Biochemist: The target is an esterase from Leeia: MMMAANRLFIFLHGVGDSAAGMRGFANHFAAQFPDVAIEVPDGTLPMGPHGGRQWFPIQGVTEENRPSRVAEGLPAVVSLIKAAQAKYQVAAKDTVLIGFSQGTIMSLATVVAHPELVGAVIGFSGRFAELPSSISTETKIHLLHGEADPVMPVMLAKQAYAQLQSLGASVTLDTEPGVAHHIGAGLFQKAIGYLTV

The starting binder is a nanobody: QVQLVESGGGLVQAGGSLRLSCAASGFTFSGSLMYWYRQAPGKEREWVAAIDSAFGAIRYADSVKGRFTISRDNAKNTVYLQMNSLKPEDTAVYYCNVIEIRGGEPKGDYWGQGTQVTVSA

The predicted pose of the binder on its target:
């Protein structure tokens, strides 16, 4: 009998990427945490002929419709989380969502709507679709963001952080100068640090 | 203002090589979705290659796999297409396509003017 994993990391990629694209990034975490199960699902929706995936349709998205599009996409994300937890026999408290961009939006929406489903979020370069009115104080949330991000302005992470703090959440925010819409080496090391138990 | 300018096209004999460049200005290149398309005379525009903005994941149409290589240089705001072992069927106008994303929202879908590639038998 193989030993059960002690934690489960589920990686949610950005719009237009895929499980295959995210796998290389996930492998850096696997190298640091050999006892952790790694799940790297494809976005639940297709995006054009090039094989890229998404979690909610980005075409025609606005500030006004983003919350409903995220809500429509959320059941599929919840299902893949539960399937991974069952596959690896890992409890909610030992499950970590690791998102980038659109994947962070979905990770944050997940912990707002389903506060018992996962124990932590590592959210790179993301935002809330809608700032929450409540959040579990048991969920650990780590926001990591490039200060020069023109795609996802860092103010969106600062707003998320301020709102989560006001709700009493367990939240951190790390920013890195000179980093745009990508994961800087410093931010990666911060994430590793938060995940080192 | 957003501009995409392709260059590097030309006439080449079958088996030869060309390197296309797409230089971008007026928008946020590093977070954008980047594609090469081509359109042969009398045919629909077809996707050729993609490079993702965050992790550098690369995808190719089956017809060019092993012969073409997409890459990018964010410091120069430029995406490249190295085309090796060219065939007459690669003759087309090649277009750079960039989708700018801001706040999880498509801000623009930009196309260059295209650059002609002609591969002679």
């Amino acid at each position: 009998m193989m030993m059960a994993a002690n934690r489960l990391f589920i990686f949610l990629h950005g719009v237009g990427d895929s499980a295959a694209g995210m796998r290389g990034f996930a492998n850096h975490f696997a190298a640091q945490f050999p006892d952790v199960a790694i799940e790297v699902p494809d976005g639940t929706l297709p995006m054009g002929p090039h094989g890229g995936r998404q979690w909610f349709p980005i075409q025609g998205v606005t500030e006004e419709n983003r919350p409903s599009r995220v809500a429509e996409g959320l059941p599929a994300v919840v299902s893949l989380i539960k399937a991974a937890q069952a596959k690896y026999q890992v409890a909610a408290k030992d499950t970590v969502l690791i998102g980038f961009s659109q994947g962070t939006i979905m990770s944050l929406a997940t912990v707002v709507a389903h506060p018992e489903l996962v124990g932590a979020v590592i959210g790179f370069s993301g935002r809330f679709a809608e700032l929450p009115s409540s959040i579990s104080t048991e969920t650990k949330i780590h926001l990591l963001h490039g200060e020069a991000d023109p795609v996802m302005p860092v103010m969106l992470a600062k707003q998320a952080y301020a709102q989560l703090q006001s709700l009493g959440a367990s939240v951190t925010l790390d920013t890195e100068p000179g980093v745009a819409h990508h994961i800087g080496a410093g931010l990666f090391q911060k994430a590793i640090g938060y995940l080192t138990v | 203002q957003v501009q995409l300018v392709e260059s590097g096209g030309g006439l080449v004999q079958a088996g030869g090589s060309l390197r296309l460049s797409c230089a971008a200005s007026g928008f946020t290149f590093s977070g954008s979705l980047m594609y090469w398309y081509r359109q042969a005379p009398g045919k629909e525009r077809e996707w050729v290659a993609a490079i993702d903005s965050a992790f550098g994941a690369i995808r190719y149409a089956d017809s060019v796999k092993g012969r073409f290589t997409i890459s990018r240089d964010n410091a120069k705001n430029t995406v490249y297409l190295q085309m090796n072992s060219l065939k007459p069927e690669d003759t087309a106008v090649y277009y750079c396509n960039v989708i700018e994303i801001r706040g999880g929202e498509p801000k623009g879908d930009y196309w260059g003017q295209g650059t002609q590639v002609t591969v002679s038998a």

How does it sit?

Structural biologist: I number each chain sequentially, without an antibody scheme. Every structure and effect here comes from computation, and no experiment confirms them. The binder's Tyr35, Trp47 and Arg59 gather around the target's His50. In CDR2, Phe55 rests among target Met22, Phe25, Phe100 and Ile183, and Asp52 lies near target Asp17. In CDR3, the Gly103 backbone hydrogen-bonds to target Arg66, Arg127 and Val151, while Glu105 forms a salt bridge with that Arg66.

Biochemist: Taking that as the baseline, true or false: editing the binder's Glu105 to Phe would favor binding.

Structural biologist: False; it is predicted to disfavor binding greatly. Glutamate lay against target Val61 and paired with Arg66, whereas this design has no reliable placement. Phenylalanine cannot form a salt bridge, which this baseline may depend on.

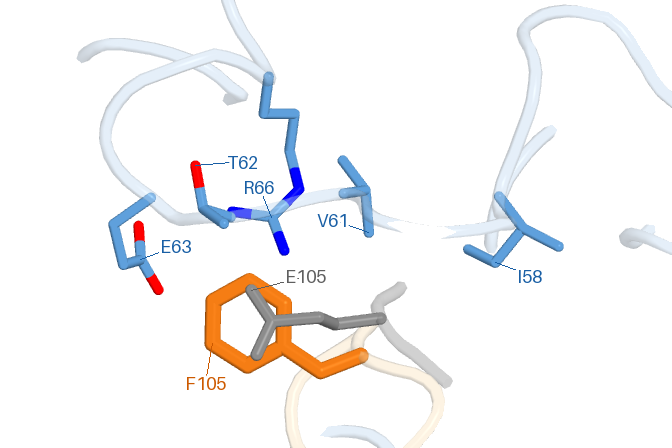
Glu105 to Phe near target Val61 and Arg66, with the old side chain gray, the new one orange and target residues blue. The close-ups each come from a single predicted structure, whose polar contacts are dashed; the text counts only contacts that most of the models share.

Biochemist: I'm curious whether Ala57 to Ser, in CDR2, leaves the target bound more firmly.

Structural biologist: No, about as firmly, by the prediction. Alanine only grazes target Asp17 and Gly21, and so does serine, whose hydroxyl finds no steady partner here.

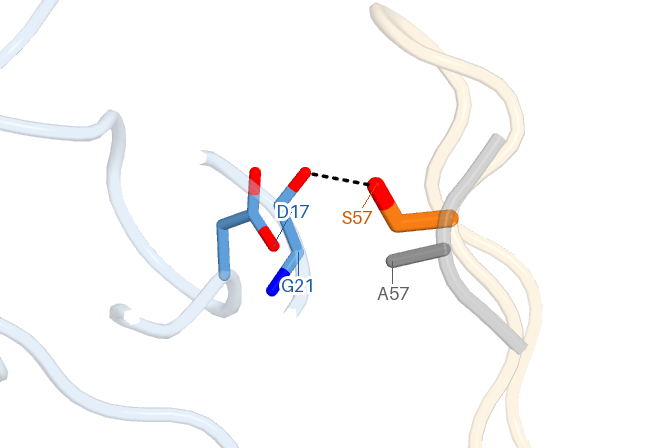
Ala57 to Ser beside target Asp17 and Gly21.

Biochemist: Would you expect Asp52 to Val with Gly104 to Thr to help the binder engage?

Structural biologist: Yes, it should help, and this becomes the baseline. Val52 lies against target Gly16 and removes a negative charge near target Asp17. Where glycine made only glancing contact, Thr104 hydrogen-bonds to target Arg66, Arg127 and the Val151 backbone, and leans on Met152. The binder's Gly103 gains a backbone bond to target Pro150, though Glu105 loses its salt bridge. Less repulsion and better CDR3 anchoring could both contribute.

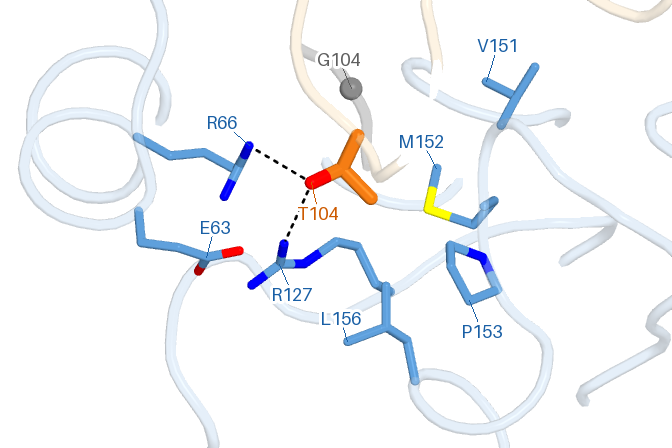
Gly104 to Thr among target Arg66, Arg127, Val151 and Met152.

Biochemist: True or false: Ala54 to Gln with Arg59 to Gln, both in CDR2, would improve on that baseline.

Structural biologist: False; predicted binding is far worse, with no dependable pose. Ala54 sat against target Phe100, where glutamine may be too large. Arg59 bonded to the target backbone at Gly16 and His50, which a shorter, neutral side chain may not manage. Either edit could be responsible.

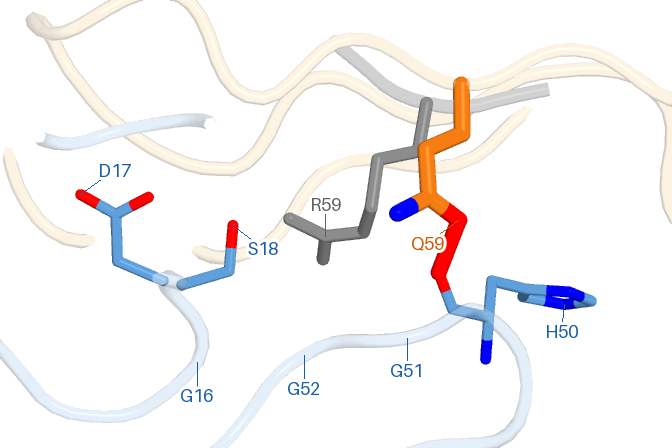
Arg59 to Gln near target Gly16, His50 and Gly51.

Biochemist: Does Gly103 to Asn, in CDR3, leave the target held more firmly?

Structural biologist: Yes, more firmly in the model, so it joins the baseline. Asparagine keeps glycine's backbone bonds to target Pro150 and Val151, while the binder's Thr104 loses contact with target Arg127. The contacts don't explain the gain; perhaps the loop is less floppy without glycine.

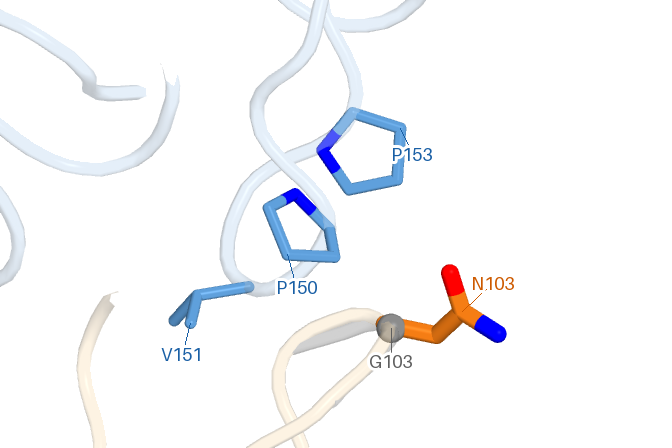
Gly103 to Asn beside target Pro150, Val151 and Pro153.

Biochemist: Should Ala54 to Val, Ile101 to Val and Asn103 to Arg together aid engagement?

Structural biologist: No, they should hinder it greatly. Val54 keeps alanine's contact with target His182 but loses Phe100, and Val101 still meets target Val151. Arg103 retains the backbone bonds and adds target Pro153. The binder's Thr104 regains its bond to target Arg127, but Glu105 nears the like-charged target Glu63. That repulsion or the lost packing might matter, though no edit is isolated.

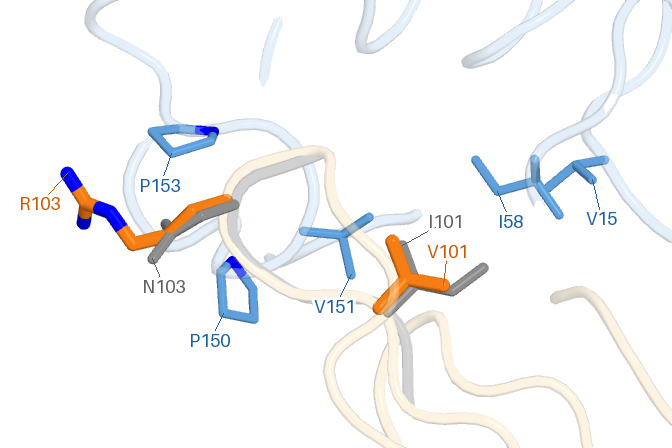
Asn103 to Arg and Ile101 to Val near target Pro150, Val151 and Pro153.

Biochemist: True or false: Gly31 to Tyr, in CDR1, would favor binding.

Structural biologist: False; predicted binding is about unchanged. Glycine skimmed target Val151 and His181, while tyrosine lies across Ala180, His181 and His182. Again Thr104 recovers target Arg127 and Glu105 approaches target Glu63, so gains and costs may cancel.

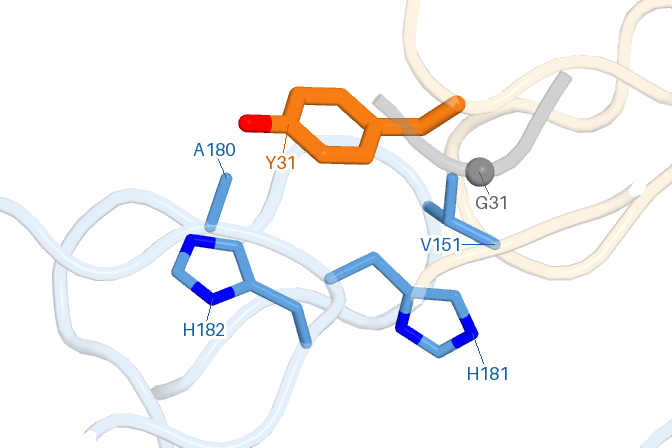
Gly31 to Tyr beside target Ala180, His181 and His182.

Biochemist: I wonder whether Ser53 to Leu with Arg102 to Tyr tightens the hold.

Structural biologist: No, the predicted hold is weaker. Ser53 in CDR2 brushed target Asp17, and leucine meets His181 instead. In CDR3, Tyr102 rests on target Pro150, which arginine hardly reached. But the binder's Ala57 leaves target Gly21, suggesting that the added bulk shifts CDR2.

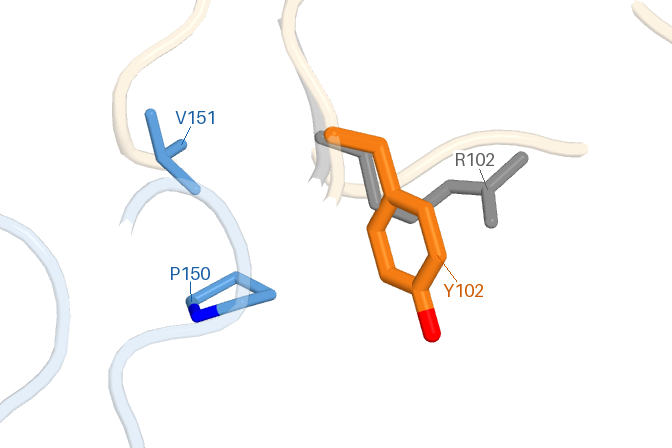
Arg102 to Tyr beside target Pro150 and Val151.

Biochemist: Would you expect Gly31 to Ser with Pro106 to Arg to help?

Structural biologist: No, modelled engagement seems unaffected. Ser31 stays at the fringe, like glycine. In CDR3, Arg106 trades proline's packing on target Ile58 for packing and a hydrogen bond with target Gln59, apparently an even exchange.

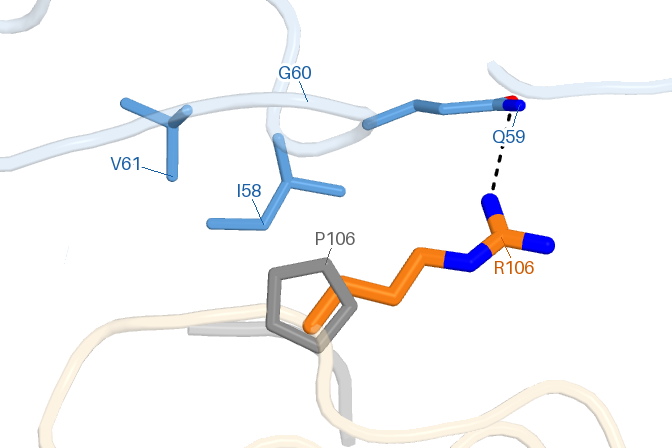
Pro106 to Arg near target Ile58 and Gln59.

Biochemist: True or false: on the present baseline, Glu105 to Phe would favor binding.

Structural biologist: False; predicted binding stays about level. Glutamate now only grazes the target, while phenylalanine lies along target Val61, Thr62 and Glu63, and Thr104 regains target Arg127. The edit that was so costly earlier is probably tolerated because there is no salt bridge left to lose.

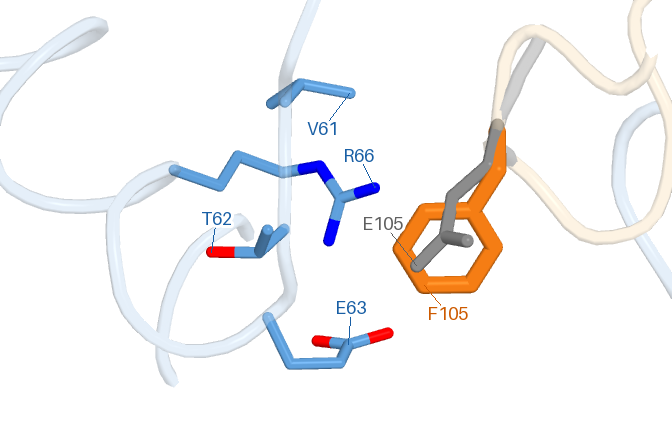
Glu105 to Phe near target Val61, Thr62 and Glu63.

Biochemist: Is the target bound more firmly after Arg59 to Lys with Asn103 to Ser?

Structural biologist: No, far less firmly by prediction, and the placement is unreliable. Arg59 bonded to the target's His50 backbone and lay against Gly51; Asn103 bonded to target Pro150 and Val151. Lysine keeps the charge but lacks arginine's flat, hydrogen-bonding head. That may matter, although serine could share the blame.

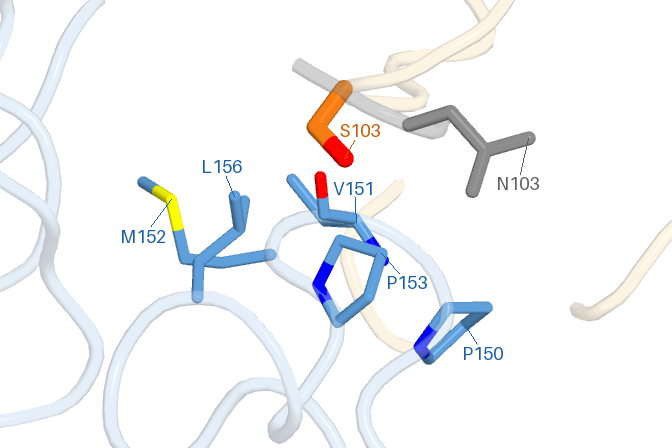
Asn103 to Ser near target Pro150 and Val151, with the variant laid onto the baseline's pose.

Biochemist: Would Gly31 to Val, Tyr35 to Ile and Arg102 to Phe help the binder engage?

Structural biologist: No, they should hinder it badly. Val31 makes no lasting contact, and Phe102 settles on target Pro150. Ile35 still touches target His50 but cannot make tyrosine's hydrogen bond. The binder's Val52 and Ser53 gain contact with target His50 and Asp17, respectively. I suspect the missing bond, without being able to separate the edits.

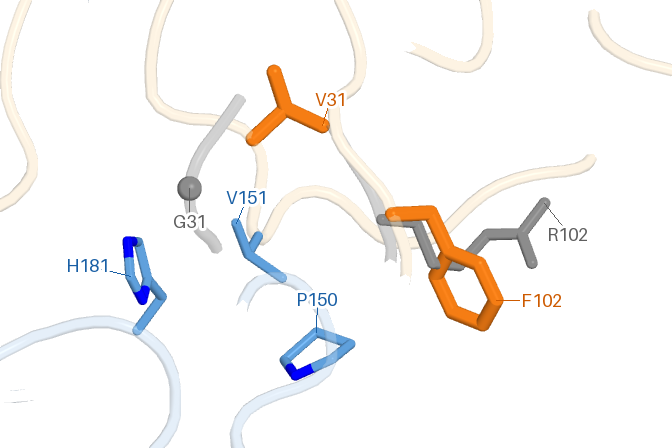
Arg102 to Phe and Gly31 to Val near target Pro150, Val151 and His181.

Biochemist: True or false: Ala57 to Ser, Ile101 to Leu and Glu105 to Phe together would favor binding.

Structural biologist: True, as predicted, and all three enter the baseline. Where alanine rested on target Gly21, Ser57 now hydrogen-bonds to its backbone and to Asp17. Leu101 keeps isoleucine's contact with target Val151, Phe105 covers target Val61, Thr62 and Glu63, and Thr104 recovers target Arg127. The serine and phenylalanine edits brought no gain alone, so the benefit may come from leucine or from the combination.

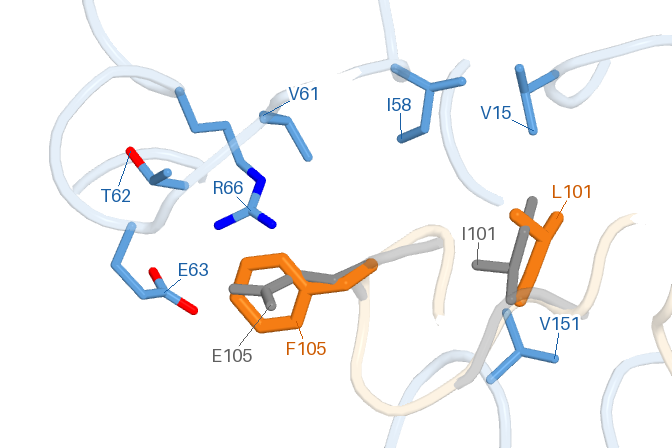
Glu105 to Phe and Ile101 to Leu near target Val61, Thr62, Glu63 and Val151.

Biochemist: I'm curious whether Leu33 to Asn, Ile99 to Asp and Gly108 to Glu give a firmer hold.

Structural biologist: No, the computed hold is much weaker. In CDR1, Asn33 swaps leucine's packing on target Met47 for a bond to the target's Val15 backbone. In CDR3, where neither old residue made steady contact, Asp99 skims target Met47 and His50 and Glu108 has no partner. The binder's Tyr35, Ser57 and Asn103 all lose hydrogen bonds. Polar groups near the greasy methionine may unsettle the wider interface.

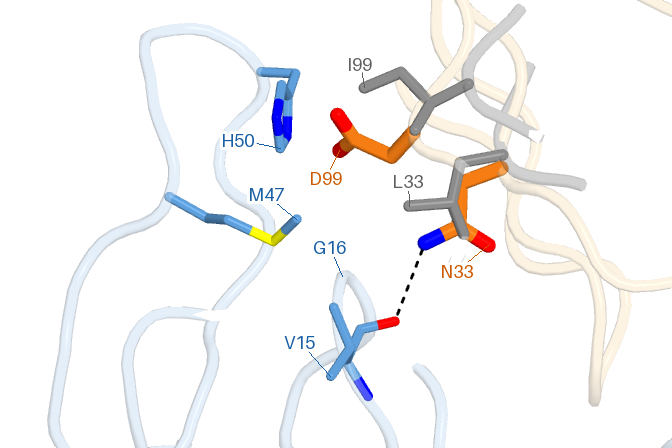
Leu33 to Asn and Ile99 to Asp near target Val15, Met47 and His50.

Biochemist: Would you expect Gly31 to Tyr with Asn103 to Pro to help?

Structural biologist: No, it should be a large setback. Tyr31 spreads over target Pro150, Val151, Ala180 and His181. Pro103 touches target Val151 and Pro153 but loses asparagine's backbone bonds, and Tyr35, Ser57 and Arg59 lose hydrogen bonds too. Proline has no backbone NH and restricts the loop, making it the likelier cause, since Tyr31 alone was neutral on an earlier baseline.

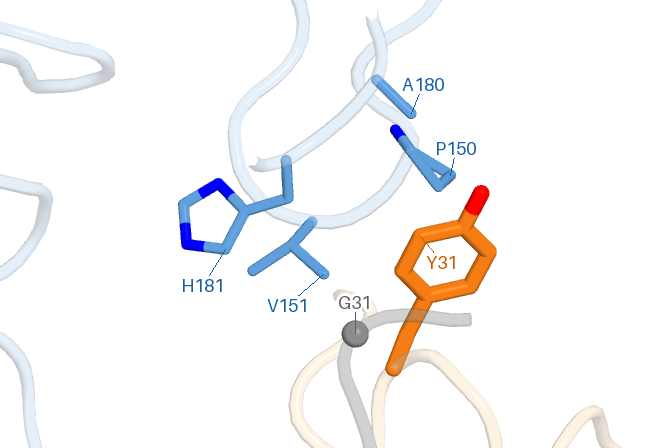
Gly31 to Tyr beside target Pro150, Val151, Ala180 and His181.

Biochemist: True or false: Thr104 to Gly would favor binding.

Structural biologist: False; it is predicted to disfavor binding. Threonine's bonds to target Arg66, Arg127 and Val151 and its packing on Met152 fade to glancing contacts. The binder's Arg102 picks up a bond to target Pro150, and Asn103 trades that partner for Arg66, evidently without compensating. This edit stands alone, so it supports a contribution from threonine itself.

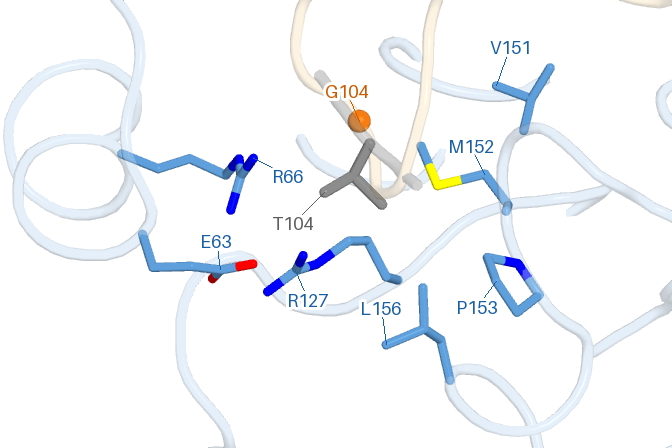
Thr104 to Gly among target Arg66, Arg127, Val151 and Met152.

Biochemist: Do Tyr35 to Asn, Ala50 to Leu and Asn103 to Thr leave the target bound more firmly?

Structural biologist: No, far less firmly in the prediction, with no trustworthy pose. Asparagine may be too short to reach target His50 as Tyr35 did. The binder's Ala50 in CDR2 made no steady contact, but leucine could crowd its neighbors, and branched Thr103 might disturb the backbone pairing with target Pro150 and Val151. These causes cannot be separated.

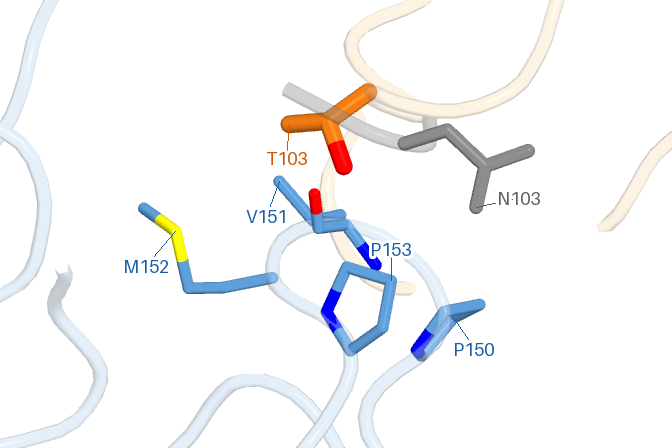
Asn103 to Thr near target Pro150 and Val151, with the variant laid onto the baseline's pose.

Biochemist: Which design is best overall?

Structural biologist: The one carrying Asp52 to Val, Ala57 to Ser, Ile101 to Leu, Gly103 to Asn, Gly104 to Thr and Glu105 to Phe. It is predicted to bind far better than the start, with a confidently modelled interface.

Its sequence is: QVQLVESGGGLVQAGGSLRLSCAASGFTFSGSLMYWYRQAPGKEREWVAAIVSAFGSIRYADSVKGRFTISRDNAKNTVYLQMNSLKPEDTAVYYCNVIELRNTFPKGDYWGQGTQVTVSA

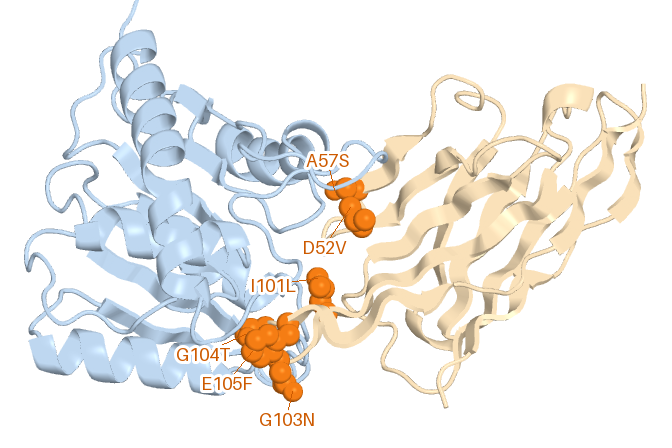
The whole final complex, with the target pale blue, the binder pale orange and side chains that differ from the start as orange spheres.

Biochemist: So what does this target want from a binder?

Structural biologist: Around target Met47 and His50, the predictions favor the binder's hydrophobic Leu33, aromatic Trp47 and hydrogen-bonding Tyr35 and Arg59. In CDR2 they favor small Ala54 and aromatic Phe55 at the patch around target Phe100, with uncharged Val52 and the hydroxyls of Ser53 and Ser57 near target Asp17. Much of that rests on contacts and grouped edits.

The clearest single-edit support is for Asn103, whose backbone pairs with target Pro150 and Val151, and Thr104, which bonds to target Arg66 and Arg127. Leu101 and Phe105 supply hydrophobic packing on either side.

The predictions argue against replacing the binder's Tyr35 or Arg59, enlarging Ala54, putting proline at 103, placing polar groups by target Met47, or removing a salt bridge before other anchors exist. Extra contact at binder positions 31 and 102 brings no predicted gain in these designs.